# Reshaping a nanobody against a DUF5655 protein

The target, a DUF5655 domain-containing protein from Eubacteriales: MLIENENDFRNRLIELNRKKNSIEMVIGTNLTIIFSKVIFKKNSDIEDYLNKVFETNYLPYVMKSRSLIGARLTRTIYNYDKESLNIMLKRLFDYFDFNQENKGQPEISKEKPSISKWIQGIKNGQ

The starting binder, a nanobody: QVQLQESGGGLVQPGGSLRLSCAASGFTFSTYIMRWYRQAPGEEREFVAFISKNDGSTNYADSVKGRFTISRDNGKNTLYLQMNSLKPEDTAVYFCVAQDGDGRNSWGQGTQVTVSS

Here is the predicted structure of the unmutated complex.
């Protein structure tokens, strides 16, 4: 697992924003997110992410396995056209309250402390 | 099988308005992301508008933002595009597009919109 703390996660999102035209980067980053027990403590915690960012609703047996979730999500992302990919990426960054407009320097302000609080909420939900 | 039928196209003067409809059948409409694309003669298909299945959030191409409004009525299985302040460059065939949970697109046949003085 490459994401072990908030700073690792922030750096991963910065890299994704820089390389968002690479389908391999998008897939790889999402797999890292899906497999991170720091970001998502339980498989059920992943469901909200998938619904809001990808609007998927995988069958219950898929949701019991991060490997199956990862395989299905990889297929979903690979089928996206460019506009679907761009919309998903905007939703991903919004989900984690990552500020794309400050270009390579995510701003976690007091008015929008969501990325730190969201990650902290995941850790505390263990 | 996904079936999409666009209607409401036509000839309109610059500055005018049109409302496109897309009747959907053969699938559970409320579980699909819906979009509008357009294609002018000799051009590639161009994204126009997107509407979420989950919360109704929308996204638009920069060229139409503020002039076009996408909406959906899940009770009538119908997607809409309200087009205001039309310009000659909006002339195109407009396509309704449904996206499933695997990211695959199904396309309607299109409806012609012509903006001409």
């Amino acid at each position: 697992m490459l994401i072990e703390n908030e700073n690792d996660f922030r750096n991963r999102l910065i890299e994704l924003n820089r390389k968002k035209n690479s389908i391999e980067m998008v897939i790889g980053t999402n797999l890292t997110i899906i497999f991170s027990k720091v970001i998502f403590k339980k498989n059920s915690d992943i469901e909200d992410y998938l619904n809001k960012v990808f609007e998927t609703n995988y069958l219950p047996y898929v949701m019991k396995s991060r490997s199956l979730i990862g395989a299905r999500l990889t297929r979903t992302i690979y089928n996206y056209d460019k506009e679907s990919l761009n919309i998903m990426l905007k939703r991903l960054f919004d989900y984690f309250d990552f500020n794309q407009e400050n270009k390579g320097q995510p701003e976690i302000s007091k008015e929008k402390p969501s990325i730190s609080k969201w990650i902290q909420g995941i850790k505390n939900g263990q | 099988q996904v079936q999409l039928q666009e209607s409401g196209g036509g000839l309109v003067q610059p500055g005018g308005s049109l409302r496109l409809s897309c009747a959907a059948s053969g699938f559970t409409f409320s579980t699909y992301i819906m979009r509008w694309y357009r294609q002018a003669p000799g051009e590639e298909r161009e994204f126009v508008a997107f509407i979420s299945k989950n919360d109704g959030s929308t996204n638009y191409a920069d060229s139409v933002k503020g002039r076009f409004t996408i909406s959906r009525d899940n009770g009538k299985n119908t997607l809409y595009l309200q087009m205001n302040s039309l310009k000659p460059e909006d002339t195109a065939v407009y396509f309704c597009v449904a996206q499933d949970g695997d990211g695959r697109n199904s396309w309607g046949q299109g409806t012609q919109v012509t903006v001409s003085s």

The site is largely helical. It includes the target's basic Arg72 and Arg75, acidic Asp81 and hydrophobic Ile87 and Met88, with Glu55 to Leu59 in a loop. The nanobody meets it with its three binding loops (CDRs) and some framework.

All structures and binding outcomes here are computational predictions, and none has been measured. Numbering is sequential along each chain. Swapped residues belong to the binder and their contact partners to the target. Each step modifies the current lead, initially the starting design.

## Step 1: Arg104→Asp/Asn105→Leu

In CDR3, Arg104 sits near the target's like-charged Arg75, and Asn105 hydrogen-bonds to Asp81. Given both swaps, the binder is predicted to bind worse. No reliable pose emerges. Leucine cannot make asparagine's hydrogen bond, which may outweigh any relief of repulsion.

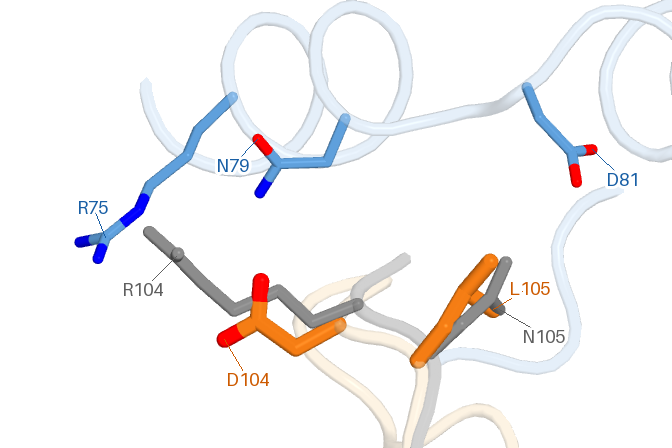
Arg104→Asp/Asn105→Leu near target Arg75, Asn79 and Asp81, with old side chains gray, new ones orange and target residues blue. These views use one predicted model apiece and draw its polar contacts as dashes; the text follows the consensus of the predictions, so the two can differ.

## Step 2: Ser52→Ile

Ser52 in CDR2 hydrogen-bonds to the target's Glu55. With isoleucine there, the predicted grip loosens sharply, and the binder's placement becomes uncertain. A branched hydrocarbon probably suits this spot poorly, adding bulk and offering the carboxylate no hydroxyl.

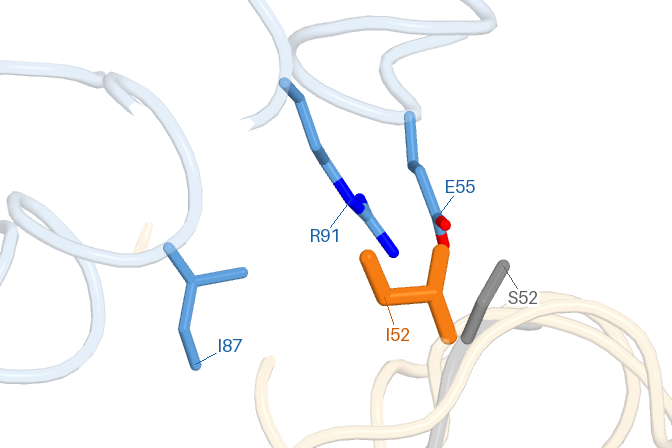
Ser52→Ile near target Glu55, Ile87 and Arg91.

## Step 3: Asn59→Trp

Asn59 in CDR2 only grazes the target's Ile87 and Lys90. Tryptophan is a predicted improvement and becomes the current lead. Its broad ring rests against both residues, and the added burial apparently outweighs hydrogen bonds lost at binder Lys53 and Gly101.

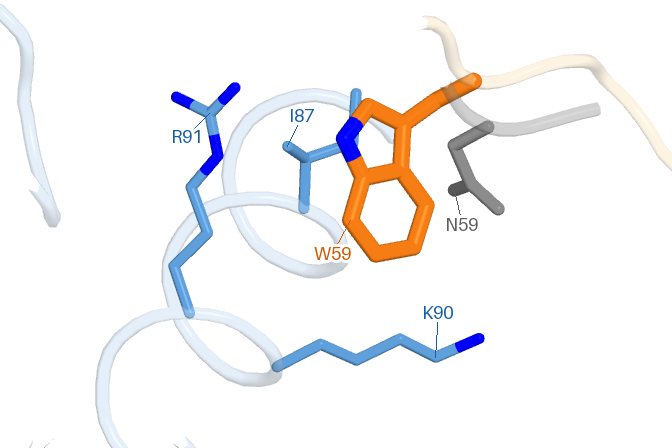
Asn59→Trp near target Ile87, Lys90 and Arg91.

## Step 4: Gln99→Met/Gly101→Arg

In CDR3, Gln99 brushes the target's Tyr80, while Gly101 skims Thr76 and the Glu55 loop. With these swaps the binder is expected to bind better, and both are kept.

Met99 packs against Tyr80. Arg101 lies along Thr56 and Tyr58 and hydrogen-bonds to the backbone of Thr56 and Asn57, while its own backbone bonds to Thr76. Either longer reach could explain the gain.

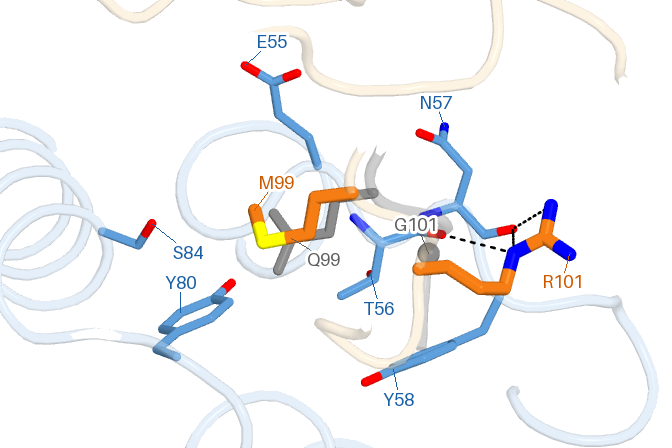
Gln99→Met/Gly101→Arg near target Thr56, Asn57, Tyr58 and Tyr80.

## Step 5: Arg101→Ala

Alanine replaces the arginine that reaches the target's Thr56, Asn57 and Tyr58. The modelled grip loosens. Only the backbone bond to Thr76 survives at this position, and binder Lys53 and Asn54 each lose a hydrogen bond. In this design, arginine seems to help secure the target loop.

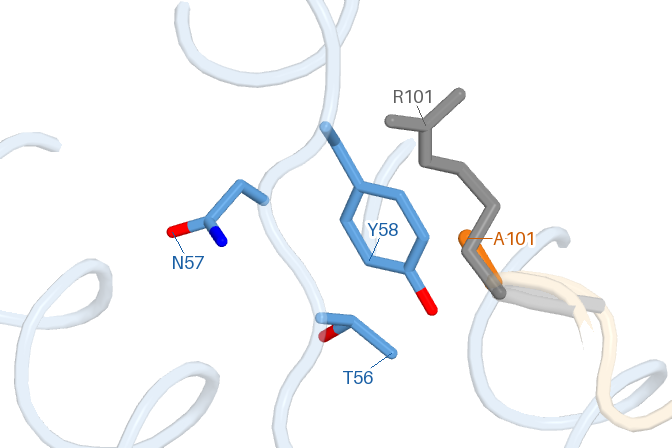
Arg101→Ala near target Thr56, Asn57 and Tyr58.

## Step 6: Phe50→Leu/Asp102→Gly

Phe50 in CDR2 rests on the target's Ile87. Asp102 in CDR3 forms a salt bridge with Arg75 and a backbone bond to Asn79. The pair is a large predicted setback, leaving no dependable pose. Less hydrophobic bulk, the missing charge or a floppier loop could each contribute.

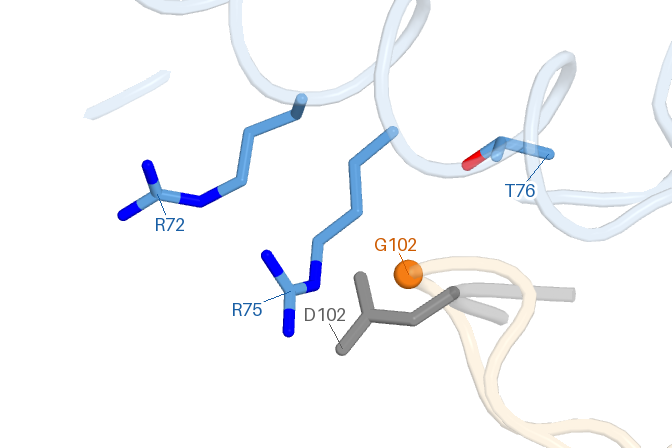
Asp102→Gly near target Arg72, Arg75 and Thr76.

## Step 7: Arg35→Asn/Trp59→Gln

Arg35 in CDR1 hydrogen-bonds to the target's Ser84, and Trp59 now covers Ile87 and Arg91. Given these swaps, the binder is predicted to bind far worse. Asn35 finds no stable partner, Gln59 retains only Ile87, and binder Tyr37 stops packing against Asp81. Both replacements may be too small.

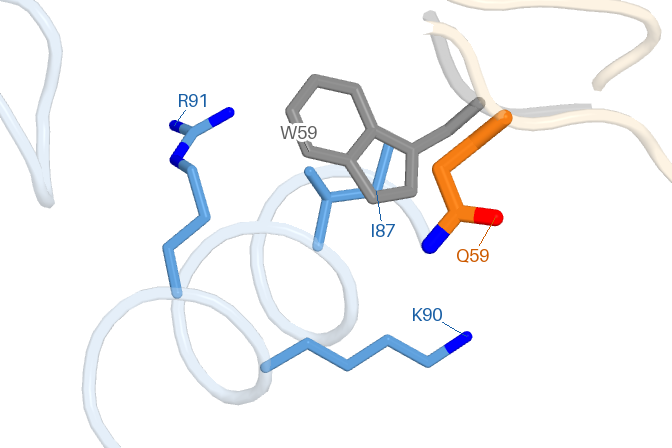
Trp59→Gln near target Ile87, Lys90 and Arg91.

## Step 8: Trp59→Asn

Trp59, lying across the target's Ile87 and Arg91, reverts to asparagine. The computed grip weakens. Asn59 reaches Ile87 but not Arg91, supporting the idea that this patch rewards a broad ring.

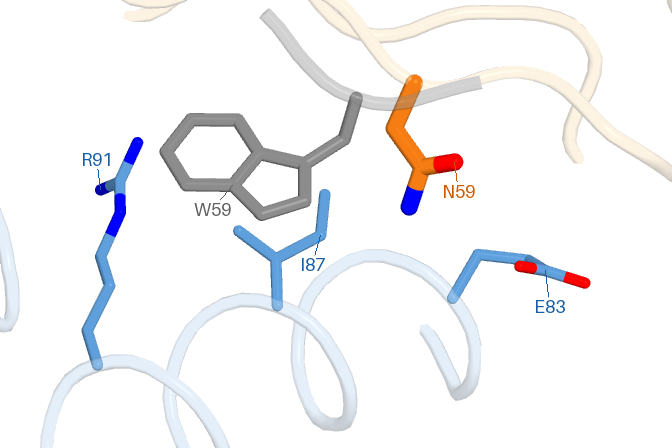
Trp59→Asn near target Glu83, Ile87 and Arg91.

## Step 9: Phe50→Tyr/Ser52→Ile

Phe50 contacts the target's Ile87, and Ser52 bonds to Glu55. Together the swaps are a major predicted setback, with no trustworthy pose. Isoleucine did similar damage alone in step 2, so this says little about tyrosine.

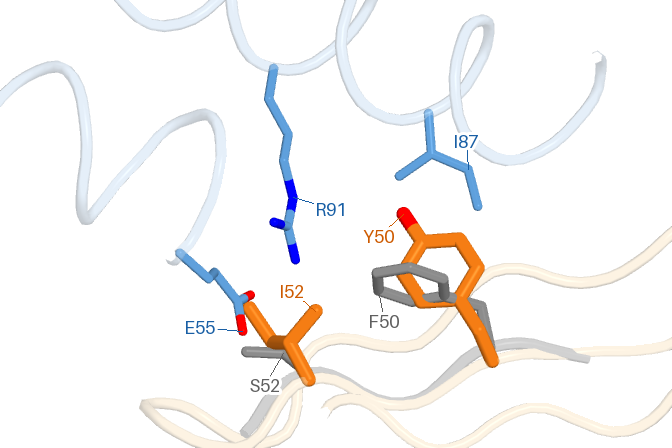
Phe50→Tyr/Ser52→Ile near target Glu55, Ile87 and Arg91.

## Step 10: Arg104→Glu

Arg104 still faces the positive charge of the target's Arg75. Given glutamate, the binder is predicted to bind better, and this becomes the current lead.

Glu104 packs against Arg75 and forms a salt bridge, plausibly turning repulsion into attraction. Binder Arg35 also trades its Ser84 bond for a salt bridge with Asp81. Step 1 may have differed because aspartate is shorter, or because Asn105 was replaced too.

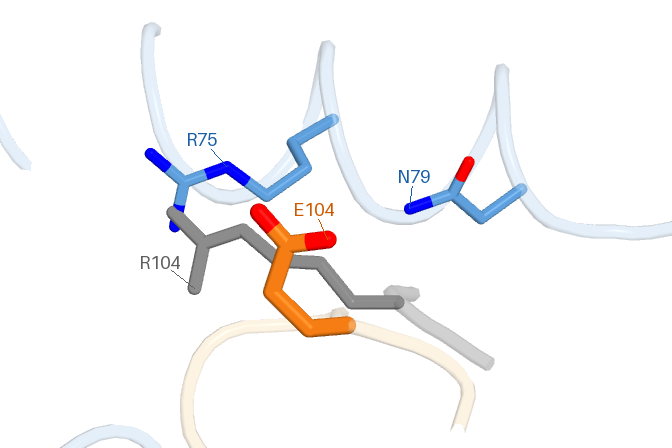
Arg104→Glu near target Arg75 and Asn79.

## Step 11: Ser52→Gly/Asn54→Asp/Gly103→Thr

Ser52 hydrogen-bonds to the target's Glu55, Asn54 to Asn51, and Gly103's backbone to Asn79. With all three altered, the predicted grip loosens greatly and no clear pose remains. Possible causes include the lost hydroxyl, a new negative charge near Glu55 and a stiffer CDR3.

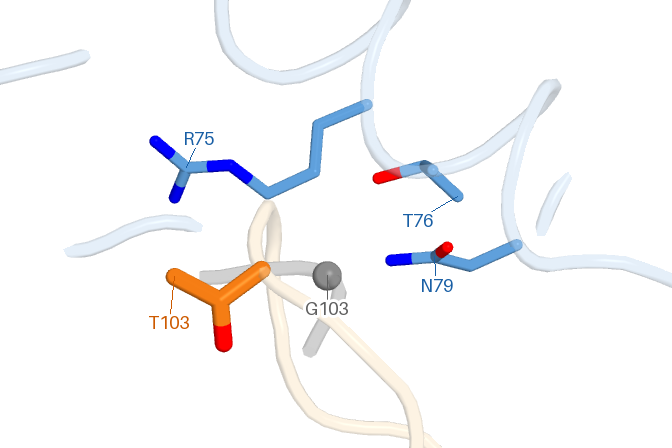
Gly103→Thr near target Arg75, Thr76 and Asn79.

## Step 12: Ile33→Met

Ile33 in CDR1 packs against the target's Glu55 and Tyr80. Methionine is a roughly neutral change for predicted binding and is not kept. It touches the same partners, as might be expected of a similarly sized hydrophobic residue, while hydrogen bonds elsewhere rearrange.

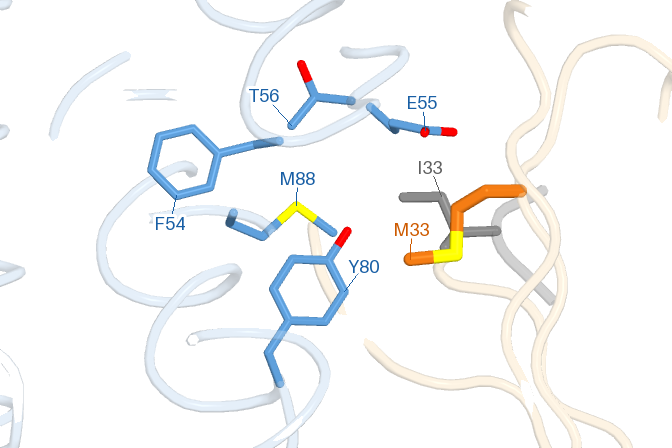
Ile33→Met near target Glu55, Tyr80 and Met88.

## Step 13: Phe50→Ile/Ser52→His/Gly103→Ser

Phe50 now lies against the target's Ile87 and Met88, Ser52 bonds to Glu55, and Gly103 to Asn79. With this trio, the binder is expected to bind much worse. Its pose is unresolved. Histidine may crowd serine's niche, though the other swaps could matter as much.

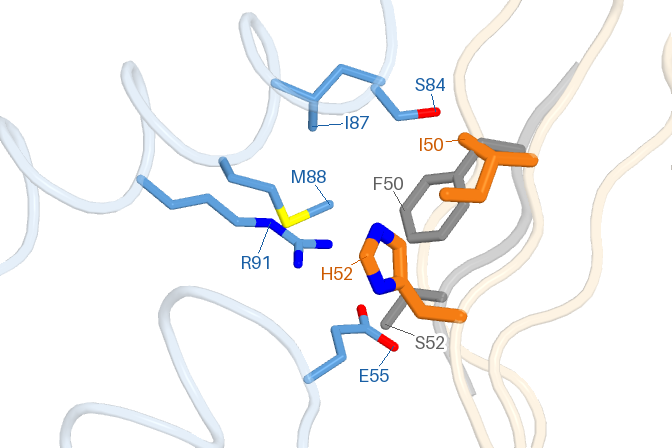
Phe50→Ile/Ser52→His near target Glu55, Ile87 and Met88.

## Step 14: Phe50→Leu

Leucine alone replaces the ring resting on the target's Ile87 and Met88. The modelled grip slackens. Leu50 makes only glancing contact with Ser84, Ile87 and Met88, suggesting it underfills the space with these neighbors.

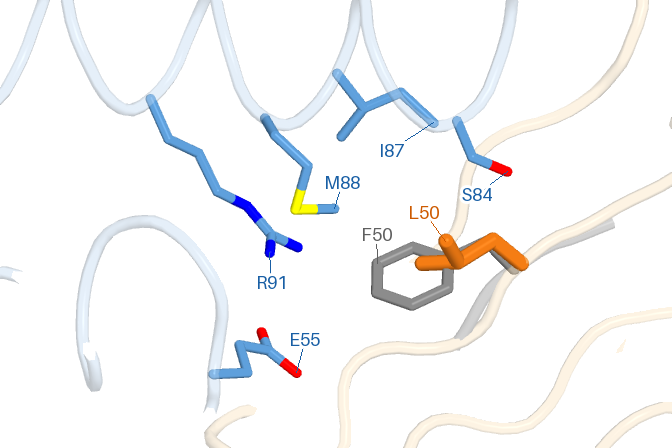
Phe50→Leu near target Ser84, Ile87 and Met88.

## Step 15: Ile33→Asn/Phe50→Tyr/Asn105→Glu

Ile33 contacts the target's Glu55 and Tyr80, Phe50 contacts Ile87 and Met88, and Asn105 now bonds to Asn79's backbone. The combination is a large predicted setback and yields no credible pose. It puts polar groups into two packing positions and removes a hydrogen-bond donor, any of which might be costly.

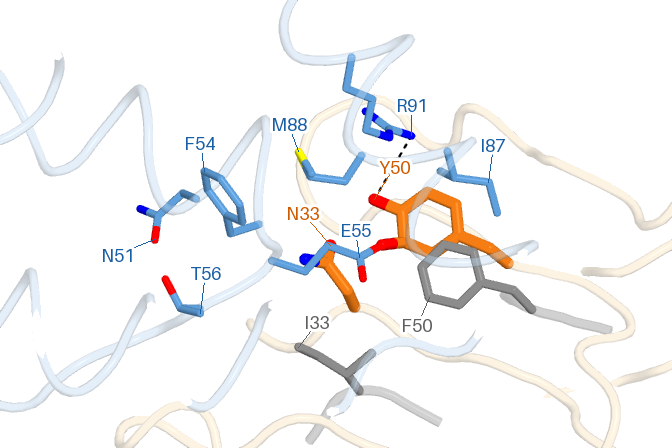
Ile33→Asn/Phe50→Tyr near target Glu55, Ile87 and Met88.

## Step 16: Ile33→Met/Phe50→Leu/Arg101→Ala

Ile33 sits against the target's Glu55 and Tyr80, and Phe50 against Ile87 and Met88. Arg101 bonds to Asn57's backbone and touches Leu59. Given all three swaps, the binder is predicted to bind better, making this the current lead.

Met33 now also reaches Met88, Leu50 packs against Ile87, and Ala101 keeps the Leu59 contact. Binder Thr31 and Tyr32 engage Asn57. None of these swaps helped alone, although alanine was tested on an earlier lead. Perhaps methionine fills space that phenylalanine vacates, while CDR1 takes over arginine's hold on Asn57.

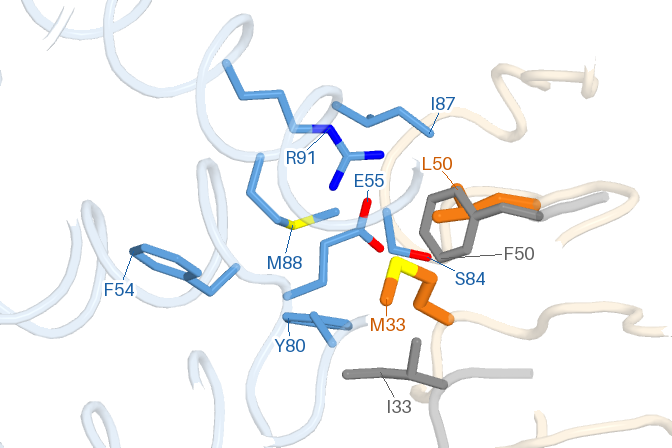
Ile33→Met/Phe50→Leu near target Tyr80, Ile87 and Met88.

## Step 17: Tyr32→Ile/Ala101→Ile

Tyr32 in CDR1 leans on the target's Asn57, and Ala101 on Leu59. With two isoleucines, the predicted grip is far looser. Ile101 still meets Leu59, but Ile32 has no lasting contact, and binder Lys53 loses bonds to Asn51 and Thr56. The missing ring or extra bulk at 101 may unsettle this edge.

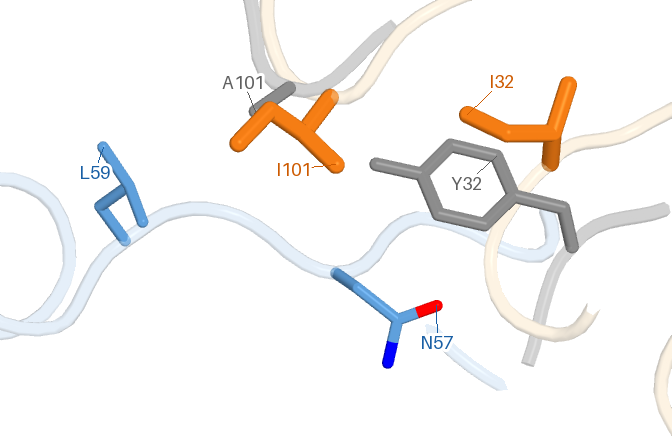
Tyr32→Ile/Ala101→Ile near target Asn57 and Leu59.

## Step 18: Leu50→Thr/Asp102→Glu/Asn105→Gly

Leu50 touches the target's Ile87, Asp102 pairs with Arg72 and bonds through its backbone to Arg75, and Asn105 bonds to Asn79. These swaps are a severe predicted setback, with no convincing pose. Reduced packing, a displaced charge and a lost amide are all possible causes.

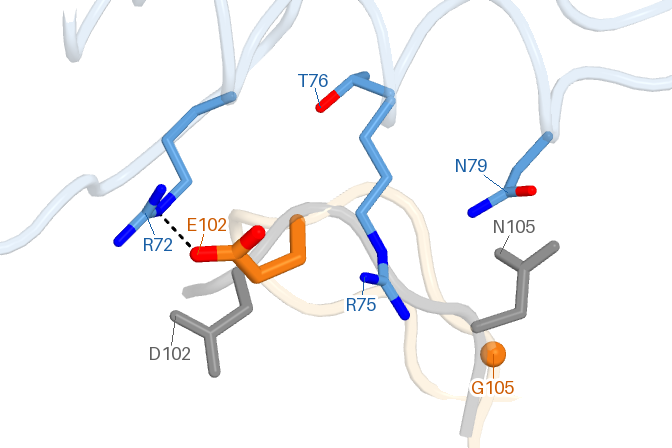
Asp102→Glu/Asn105→Gly near target Arg72, Arg75 and Asn79.

## The resulting design

The best design overall comes from step 16: QVQLQESGGGLVQPGGSLRLSCAASGFTFSTYMMRWYRQAPGEEREFVALISKNDGSTWYADSVKGRFTISRDNGKNTLYLQMNSLKPEDTAVYFCVAMDADGENSWGQGTQVTVSS

It carries Ile33→Met/Phe50→Leu/Asn59→Trp/Gln99→Met/Gly101→Ala/Arg104→Glu. Its interface is confidently modelled, and it is predicted to bind far better than the starting nanobody.

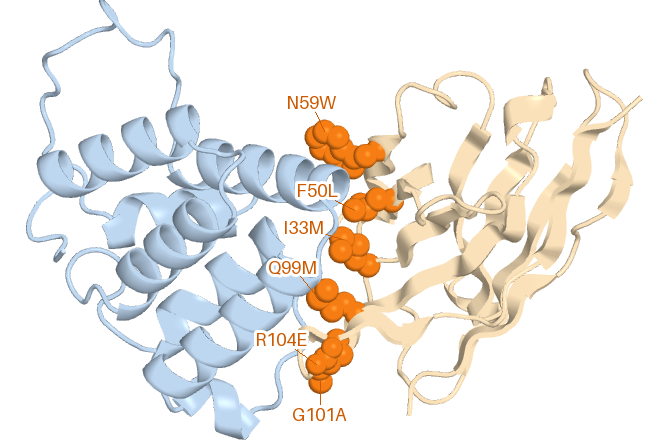
The final complex, with the target pale blue, the binder pale orange and side chains that differ from the start as orange spheres.

## What this target wants

The predictions favor hydrophobic cover for the target's Tyr80, Ile87 and Met88, supplied by binder Met33, Leu50, Trp59 and Met99 alongside the untested Phe47. Position 59 prefers a broad ring. Positions 33, 50 and 101 are best chosen together, since leucine and alanine pay off only in combination with Met33.

They also favor acidic side chains facing the target's Arg72 and Arg75, namely binder Asp102 and Glu104. Around these, the binder keeps small, polar Ser52 for target Glu55, Lys53 and Asn54 for Asn51, and Gly103 and Asn105 for Asn79. Binder Tyr32, Arg35 and Tyr37 meet target Asn57, Tyr80 and Asp81, respectively. Support for most of these retained residues comes only from modelled contacts or combined swaps.

The clearest things to avoid, by these predictions, are isoleucine at binder position 52, a small polar residue at 59 and a positive charge at 104.